Researcher: The target is somatic embryogenesis receptor kinase 1 from Pentapetalae, possibly a single domain of it: MGSLSRLILSHNPLGGKIPESLGKLGNLFALELQGNGLSGEIPKEPTEAKNLGIVKLSENGLSGEIPEGILNLENLKEFDVSRNELSGKIPRYKIKLSASSFAGNPGLCGDPLAPCNN

The starting binder is a nanobody, numbered sequentially along its chain: QVQLQESGGGLVQPGGSLRLSCAASGFTSDDPPMRWYRQAPGEEREFVAFIFEVIDMINYADSVKGRFTISRDNGKNTLYLQMNSLKPEDTAVYFCVATDDYGNDSWGQGTQVTVSS

What is the site like?

Modeller: It lies toward the target's N-terminus and is mostly loop, with a short strand at Arg6 and Leu7 and a helix around Ser21 to Lys24. Leucines give it much hydrophobic surface. The binder meets it with all three CDRs and framework Phe47. Every structure and outcome here comes from computation, not from an assay.

Researcher: What does F50D do in the binder's CDR2?

Modeller: It is predicted to be deleterious. Phe50 lies against the target's Leu9 and Leu14, and with aspartate the complex cannot be modelled reliably. A short, charged side chain is probably a poor substitute for a ring between leucines.

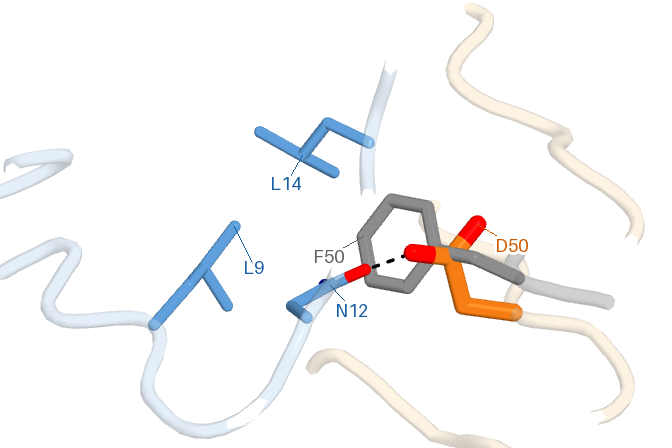
F50D near target Leu9, Asn12 and Leu14, with the old side chain gray, the new one orange and target residues blue, as in all close-ups. Only one of the repeated predictions is pictured each time, with dashes for its possible hydrogen bonds; the discussion ignores those that don't recur across predictions.

Researcher: And R35E/I55L?

Modeller: That mutant scores below the starting design. In CDR1, Arg35 hydrogen-bonds to the target's Asn12. In CDR2, Ile55 nestles against target Pro19, Leu22 and Leu25, with a backbone hydrogen bond to Ser21. The mutant has no dependable placement, and either the charge reversal or the altered branching could be responsible.

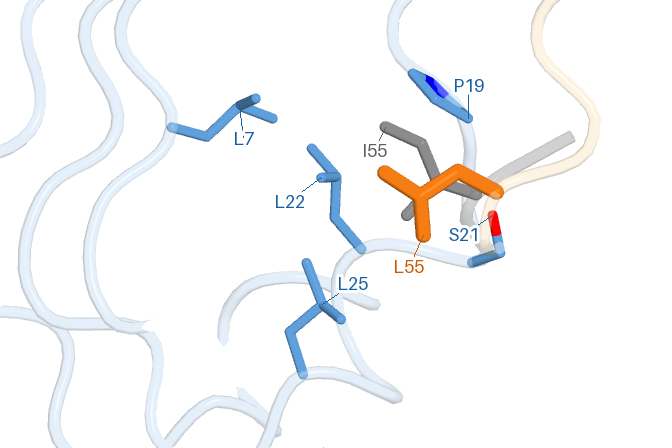
I55L with target Leu7, Pro19, Ser21, Leu22 and Leu25.

Researcher: How does V54W fare in CDR2?

Modeller: It is predicted to be neutral. Valine contacts the target's Met1, and tryptophan adds Gly2 and Leu25. There seems to be room for a large ring, but the extra contact brings no computed gain, so we keep valine.

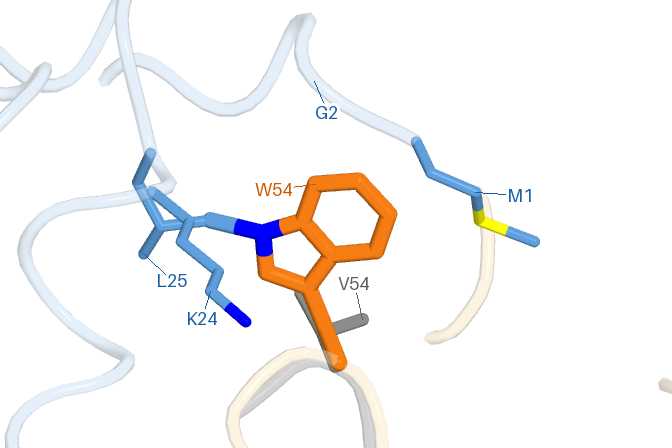
V54W with target Met1, Gly2, Lys24 and Leu25.

Researcher: What about V54L?

Modeller: Predicted affinity is about the same. Leucine gives up the target's Met1 and reaches Leu25 instead, apparently an even trade of hydrophobic partners.

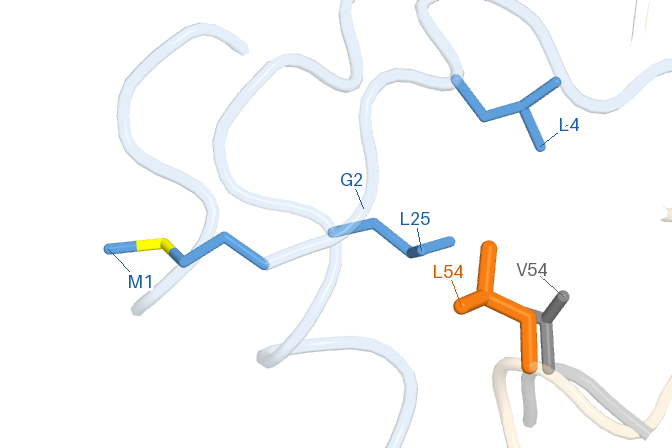
V54L with target Met1, Gly2, Leu4 and Leu25.

Researcher: What happens with P33I/T99L?

Modeller: The pair is computed to be unfavorable. Pro33 in CDR1 and Thr99 in CDR3 both rest on the target's Leu9, and after the change the binding mode is uncertain. Larger side chains might crowd that leucine, or losing proline might loosen CDR1. This mutant cannot distinguish the two.

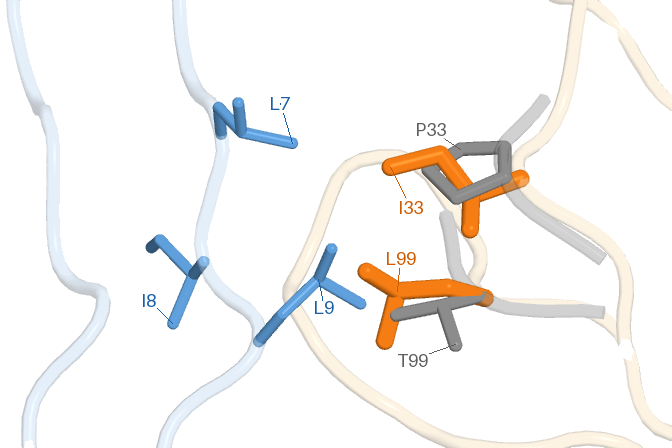
P33I/T99L laid onto the earlier design's pose, with target Leu7, Ile8 and Leu9.

Researcher: And D101E, in CDR3?

Modeller: It scores level with the starting design. Asp101 only grazes the target's Leu4, Arg6 and Ile8, and glutamate just brushes the last two. Lengthening the acid produces no modelled salt bridge to Arg6.

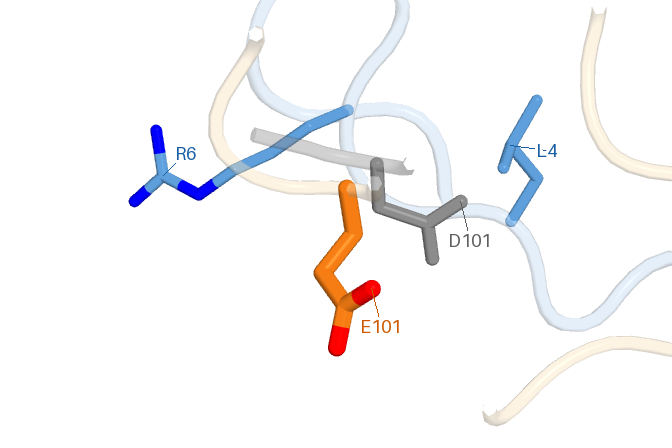
D101E with target Leu4 and Arg6.

Researcher: What does T99S do?

Modeller: It is predicted to be neutral. Without threonine's methyl group, the contact with the target's Leu9 becomes faint, which suggests that this contact contributes little.

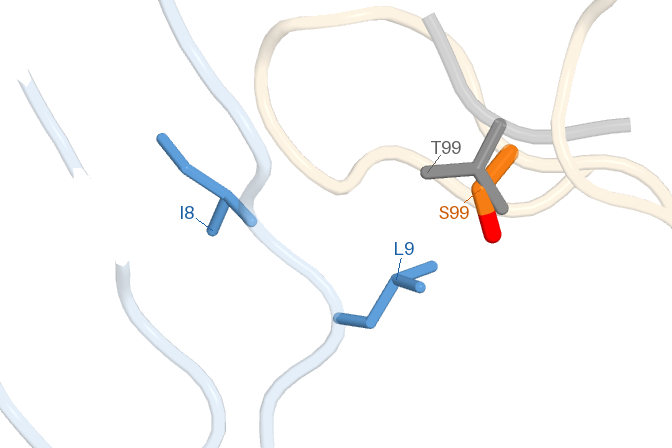
T99S with target Ile8 and Leu9.

Researcher: How about F52R, in CDR2?

Modeller: It is predicted to destabilize the complex. Phe52 covers the target's Leu4 and Leu7, while the arginine mutant finds no trustworthy position. A positive charge probably suits those leucines poorly, especially with the target's Arg6 nearby. The starting sequence remains the best design so far.

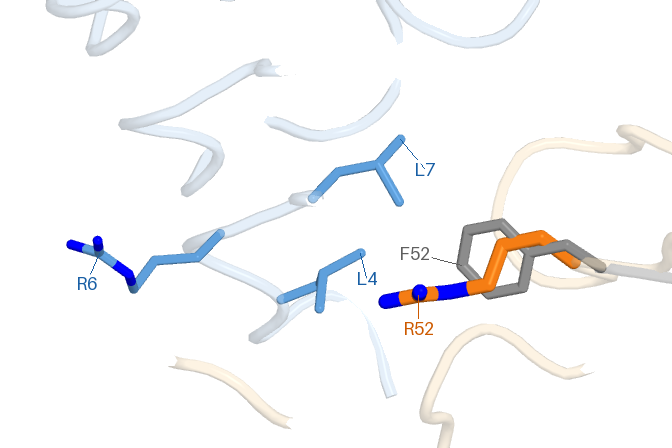
F52R with target Leu4, Arg6 and Leu7.

Researcher: What comes of D101Y?

Modeller: Predicted affinity is much higher, and this becomes the best design so far. Where aspartate hardly met the target, Tyr101 lies along Ser3, Leu4 and Ser5, and its backbone hydrogen-bonds with the backbones of Ser5 and Arg6.

The binder also repositions. Its Pro33 moves from target Leu9 to Leu4, Arg35 trades its bond to Asn12 for contact with Leu9, and Phe52 leaves Leu7 and gains Leu25. The benefit may come from this whole arrangement as much as from the ring.

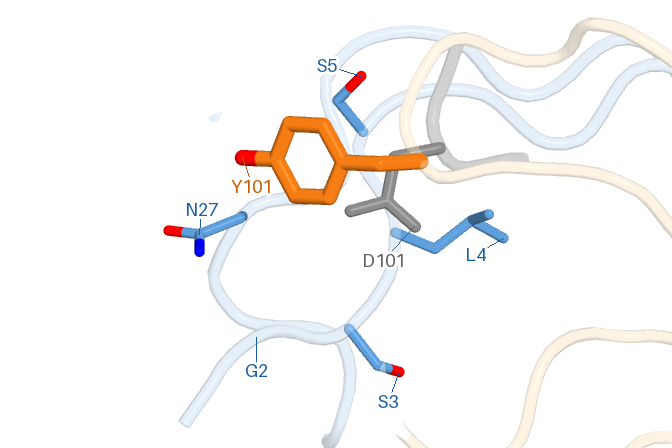
D101Y, with the old binder laid onto the new pose, beside target Gly2, Ser3, Leu4, Ser5 and Asn27.

Researcher: With Tyr101 in place, what does S29N do in CDR1?

Modeller: It scores far below the best design so far. Serine and asparagine both merely skim the target's Ser3, so the local contacts do not explain it. Elsewhere, binder Phe52 regains Leu7, but Arg35 loses Leu9, Asn59 loses its bond to Gly15, and Tyr101 loses its backbone pairing with Ser5.

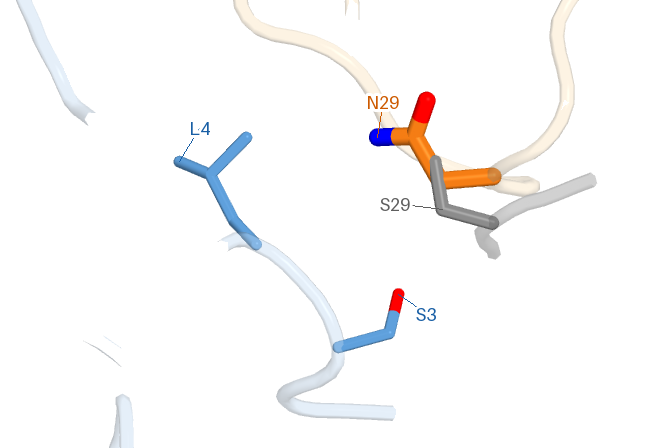
S29N with target Ser3 and Leu4.

Researcher: And S29T/Y101D?

Modeller: That is computed to be strongly unfavorable. Thr29 makes only glancing contact with the target's Leu4. Asp101 scarcely reaches Leu4 and Arg6 and lacks the backbone bonds that Tyr101 makes, while binder Asn59 loses its bond to Gly15. The loosened CDR3 is a plausible cause, though the two mutations are not separated here.

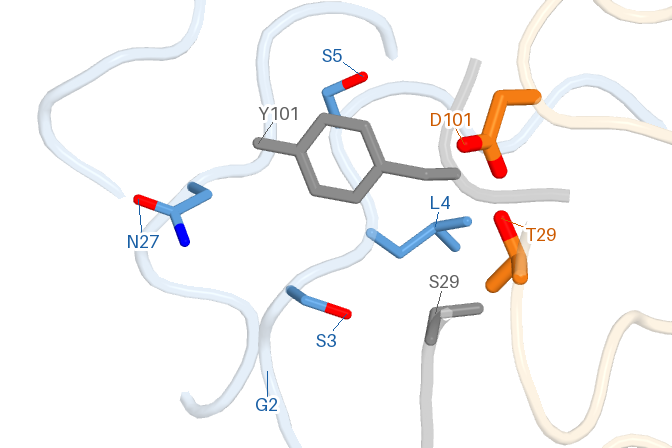
S29T/Y101D with target Gly2, Ser3, Leu4, Ser5 and Asn27.

Researcher: What about N59Y, in CDR2?

Modeller: It is predicted to stabilize the complex, and joins Tyr101 in the best design so far. Asn59 contacts the target's Leu14 and hydrogen-bonds to the Gly15 backbone. Tyrosine spreads over Leu14, Gly15, Gly16 and Leu38 and bonds to the Lys17 backbone. Glycines leave the main chain exposed, which probably suits a flat ring with a polar tip. Nearby, binder Met57 gains Leu7 and Phe50 lets go of Leu14.

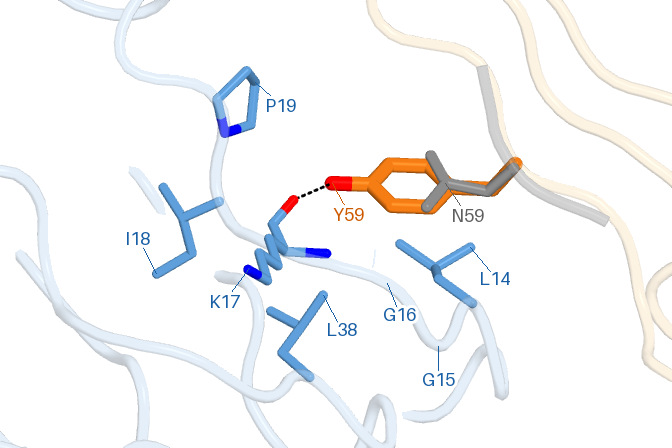
N59Y with target Leu14, Gly15, Gly16, Lys17, Ile18, Pro19 and Leu38.

Researcher: How does I55S compare with that design?

Modeller: Predicted affinity is far lower. Ile55 fits against the target's Ser21, Leu22 and Leu25 and makes a backbone hydrogen bond to Ser21, whereas serine holds no lasting contact. The binder shifts, recovering some starting contacts, but its Pro33 loses Leu4 and Tyr101 slips off Ser3 and Leu4. Isoleucine's hydrophobic bulk seems to anchor the binder at the helix.

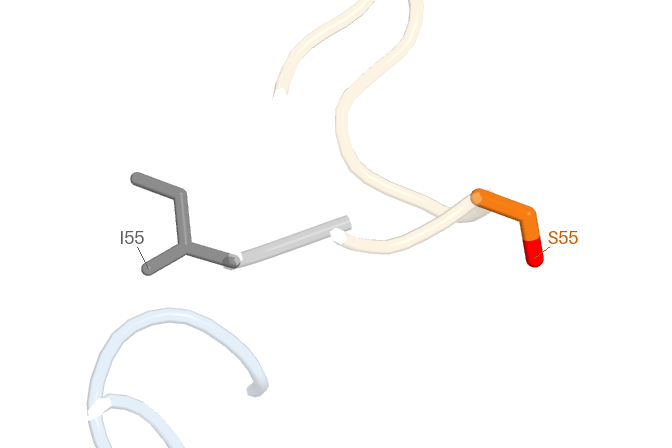
I55S, with the old binder laid onto the new pose and no target residue near enough to draw.

Researcher: What is the result of R35S/Y59F?

Modeller: It is predicted to be strongly deleterious. Ser35 loses arginine's contact with the target's Leu9. Phe59 keeps Leu14 and Leu38 and picks up Leu9, but leaves the glycines and has no hydroxyl to offer Lys17. Binder Tyr37 also loses a hydrogen bond to Asn12, and Tyr101 its backbone bond to Arg6. Either mutation, or both, may account for the drop.

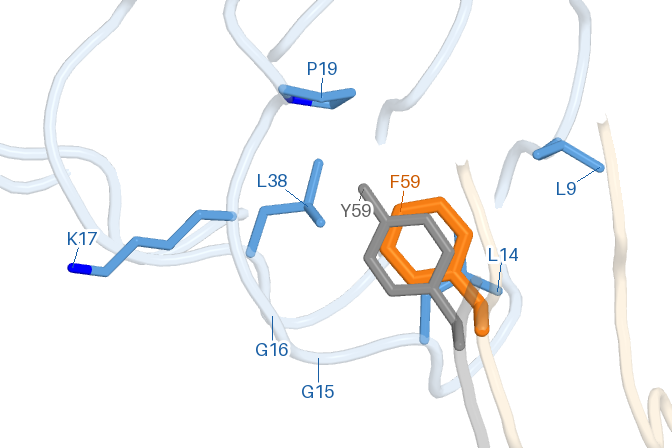
Y59F with target Leu9, Leu14, Gly15, Gly16, Lys17, Pro19 and Leu38.

Researcher: And S29F/G103A?

Modeller: This mutant scores well below the best design so far, by a large margin. Both positions go from faint to real contact, Phe29 with the target's Leu4 and Ala103, in CDR3, with Arg6 and Ile8. Yet binder Tyr101 loses its backbone pairing with Ser5 and Arg6. Added bulk at either position may push CDR3 out of register.

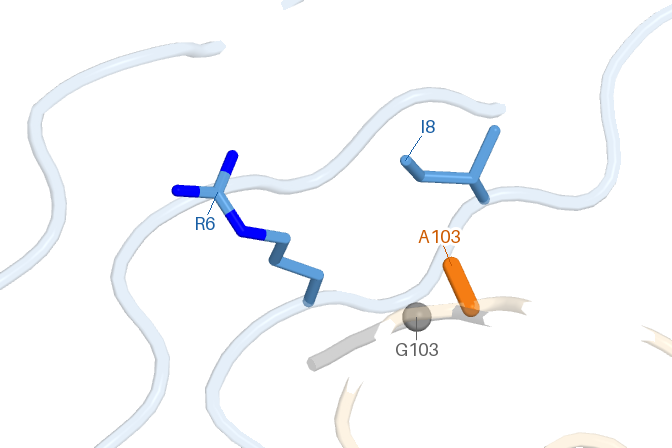
G103A with target Arg6 and Ile8.

Researcher: What does S29N do now that Tyr59 is present?

Modeller: Here it is predicted to be neutral, so we keep Ser29. Asparagine settles against the target's Ser3 and hydrogen-bonds to its backbone, where serine hardly reaches. The same mutation is computed to be very costly alongside Asn59, so perhaps Tyr59 steadies the complex enough to accommodate it.

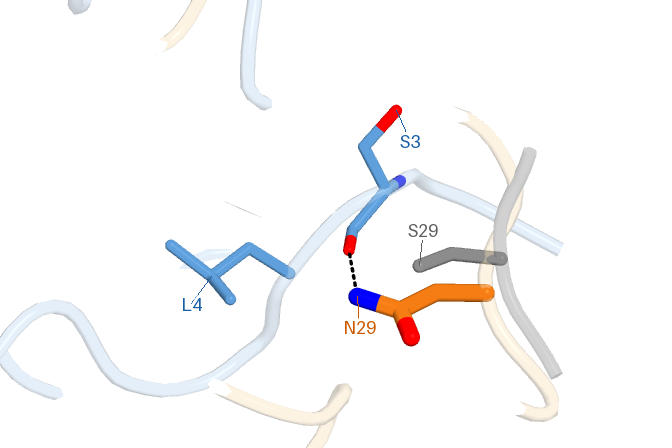
S29N with target Ser3 and Leu4.

Researcher: How about I55L/G103D?

Modeller: It is predicted to destabilize the complex severely, leaving no reliable structure to inspect. Leucine may fit the target's Ser21, Leu22 and Leu25 less well than isoleucine. Alternatively, aspartate may strain CDR3 where Gly103 passes lightly by Arg6 and Ile8. I55L only appears with another mutation, so its own effect is unknown.

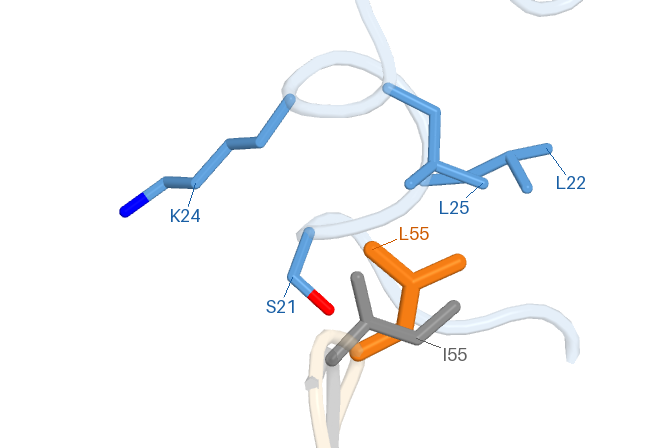
I55L with target Ser21, Leu22, Lys24 and Leu25.

Researcher: And V54F/Y101D?

Modeller: The pair is computed to be favorable and is carried forward. Val54 has only a faint contact with the target's Met1, while phenylalanine lies across Met1, Gly2, Lys24 and Leu25. Asp101 gives up tyrosine's contact with Asn27 but stays against Ser3 and Leu4, hydrogen-bonds to Ser3, and keeps the backbone pairing with Ser5 and Arg6.

Aspartate lacks that pairing in both the starting design and S29T/Y101D, so Phe54 and Tyr59 may help hold it in position. Neither mutation in this pair can be credited alone.

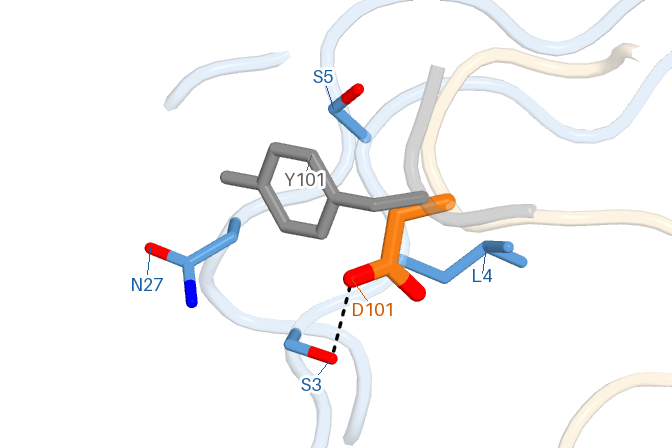
Y101D with target Ser3, Leu4, Ser5 and Asn27.

Researcher: Which design is best overall?

Modeller: That last mutant, whose sequence is: QVQLQESGGGLVQPGGSLRLSCAASGFTSDDPPMRWYRQAPGEEREFVAFIFEFIDMIYYADSVKGRFTISRDNGKNTLYLQMNSLKPEDTAVYFCVATDDYGNDSWGQGTQVTVSS

Its interface is modelled with confidence, and its predicted affinity is far higher than that of the start. With position 101 back to aspartate, it differs only by V54F/N59Y.

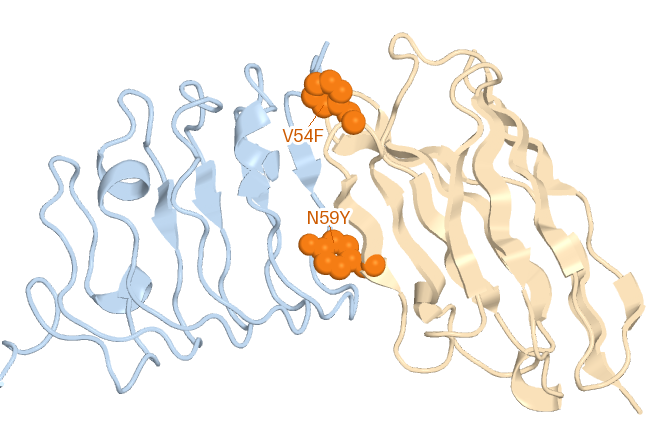
The final complex, with the target pale blue, the binder pale orange and the side chains that differ from the start as orange spheres.

Researcher: So what does this target want from a binder?

Modeller: The predictions favor a hydrophobic, aromatic CDR2 over the target's leucines. That means Phe50 at Leu9, Phe52 at Leu4 and Leu25, Ile55 against the helix, and Tyr59 across the glycine loop, bonded to the Lys17 backbone. Binder position 54 accepts several hydrophobic side chains, with phenylalanine in the best combination. Around these, binder Pro33, Arg35, Phe47 and Met57 supply further packing, and Tyr37 bonds to target Asn12.

In CDR3, the predictions favor backbone pairing between position 101 and the target's Ser5 and Arg6, which tyrosine provides, as does aspartate in the right surroundings. They disfavor the charged replacements tried at 50 and 52 and a small polar residue at 55. Extra bulk at 29 or 103 calls for caution, though that evidence depends on context or on paired mutations. Added side-chain contact is not enough, particularly if it costs the backbone pairing.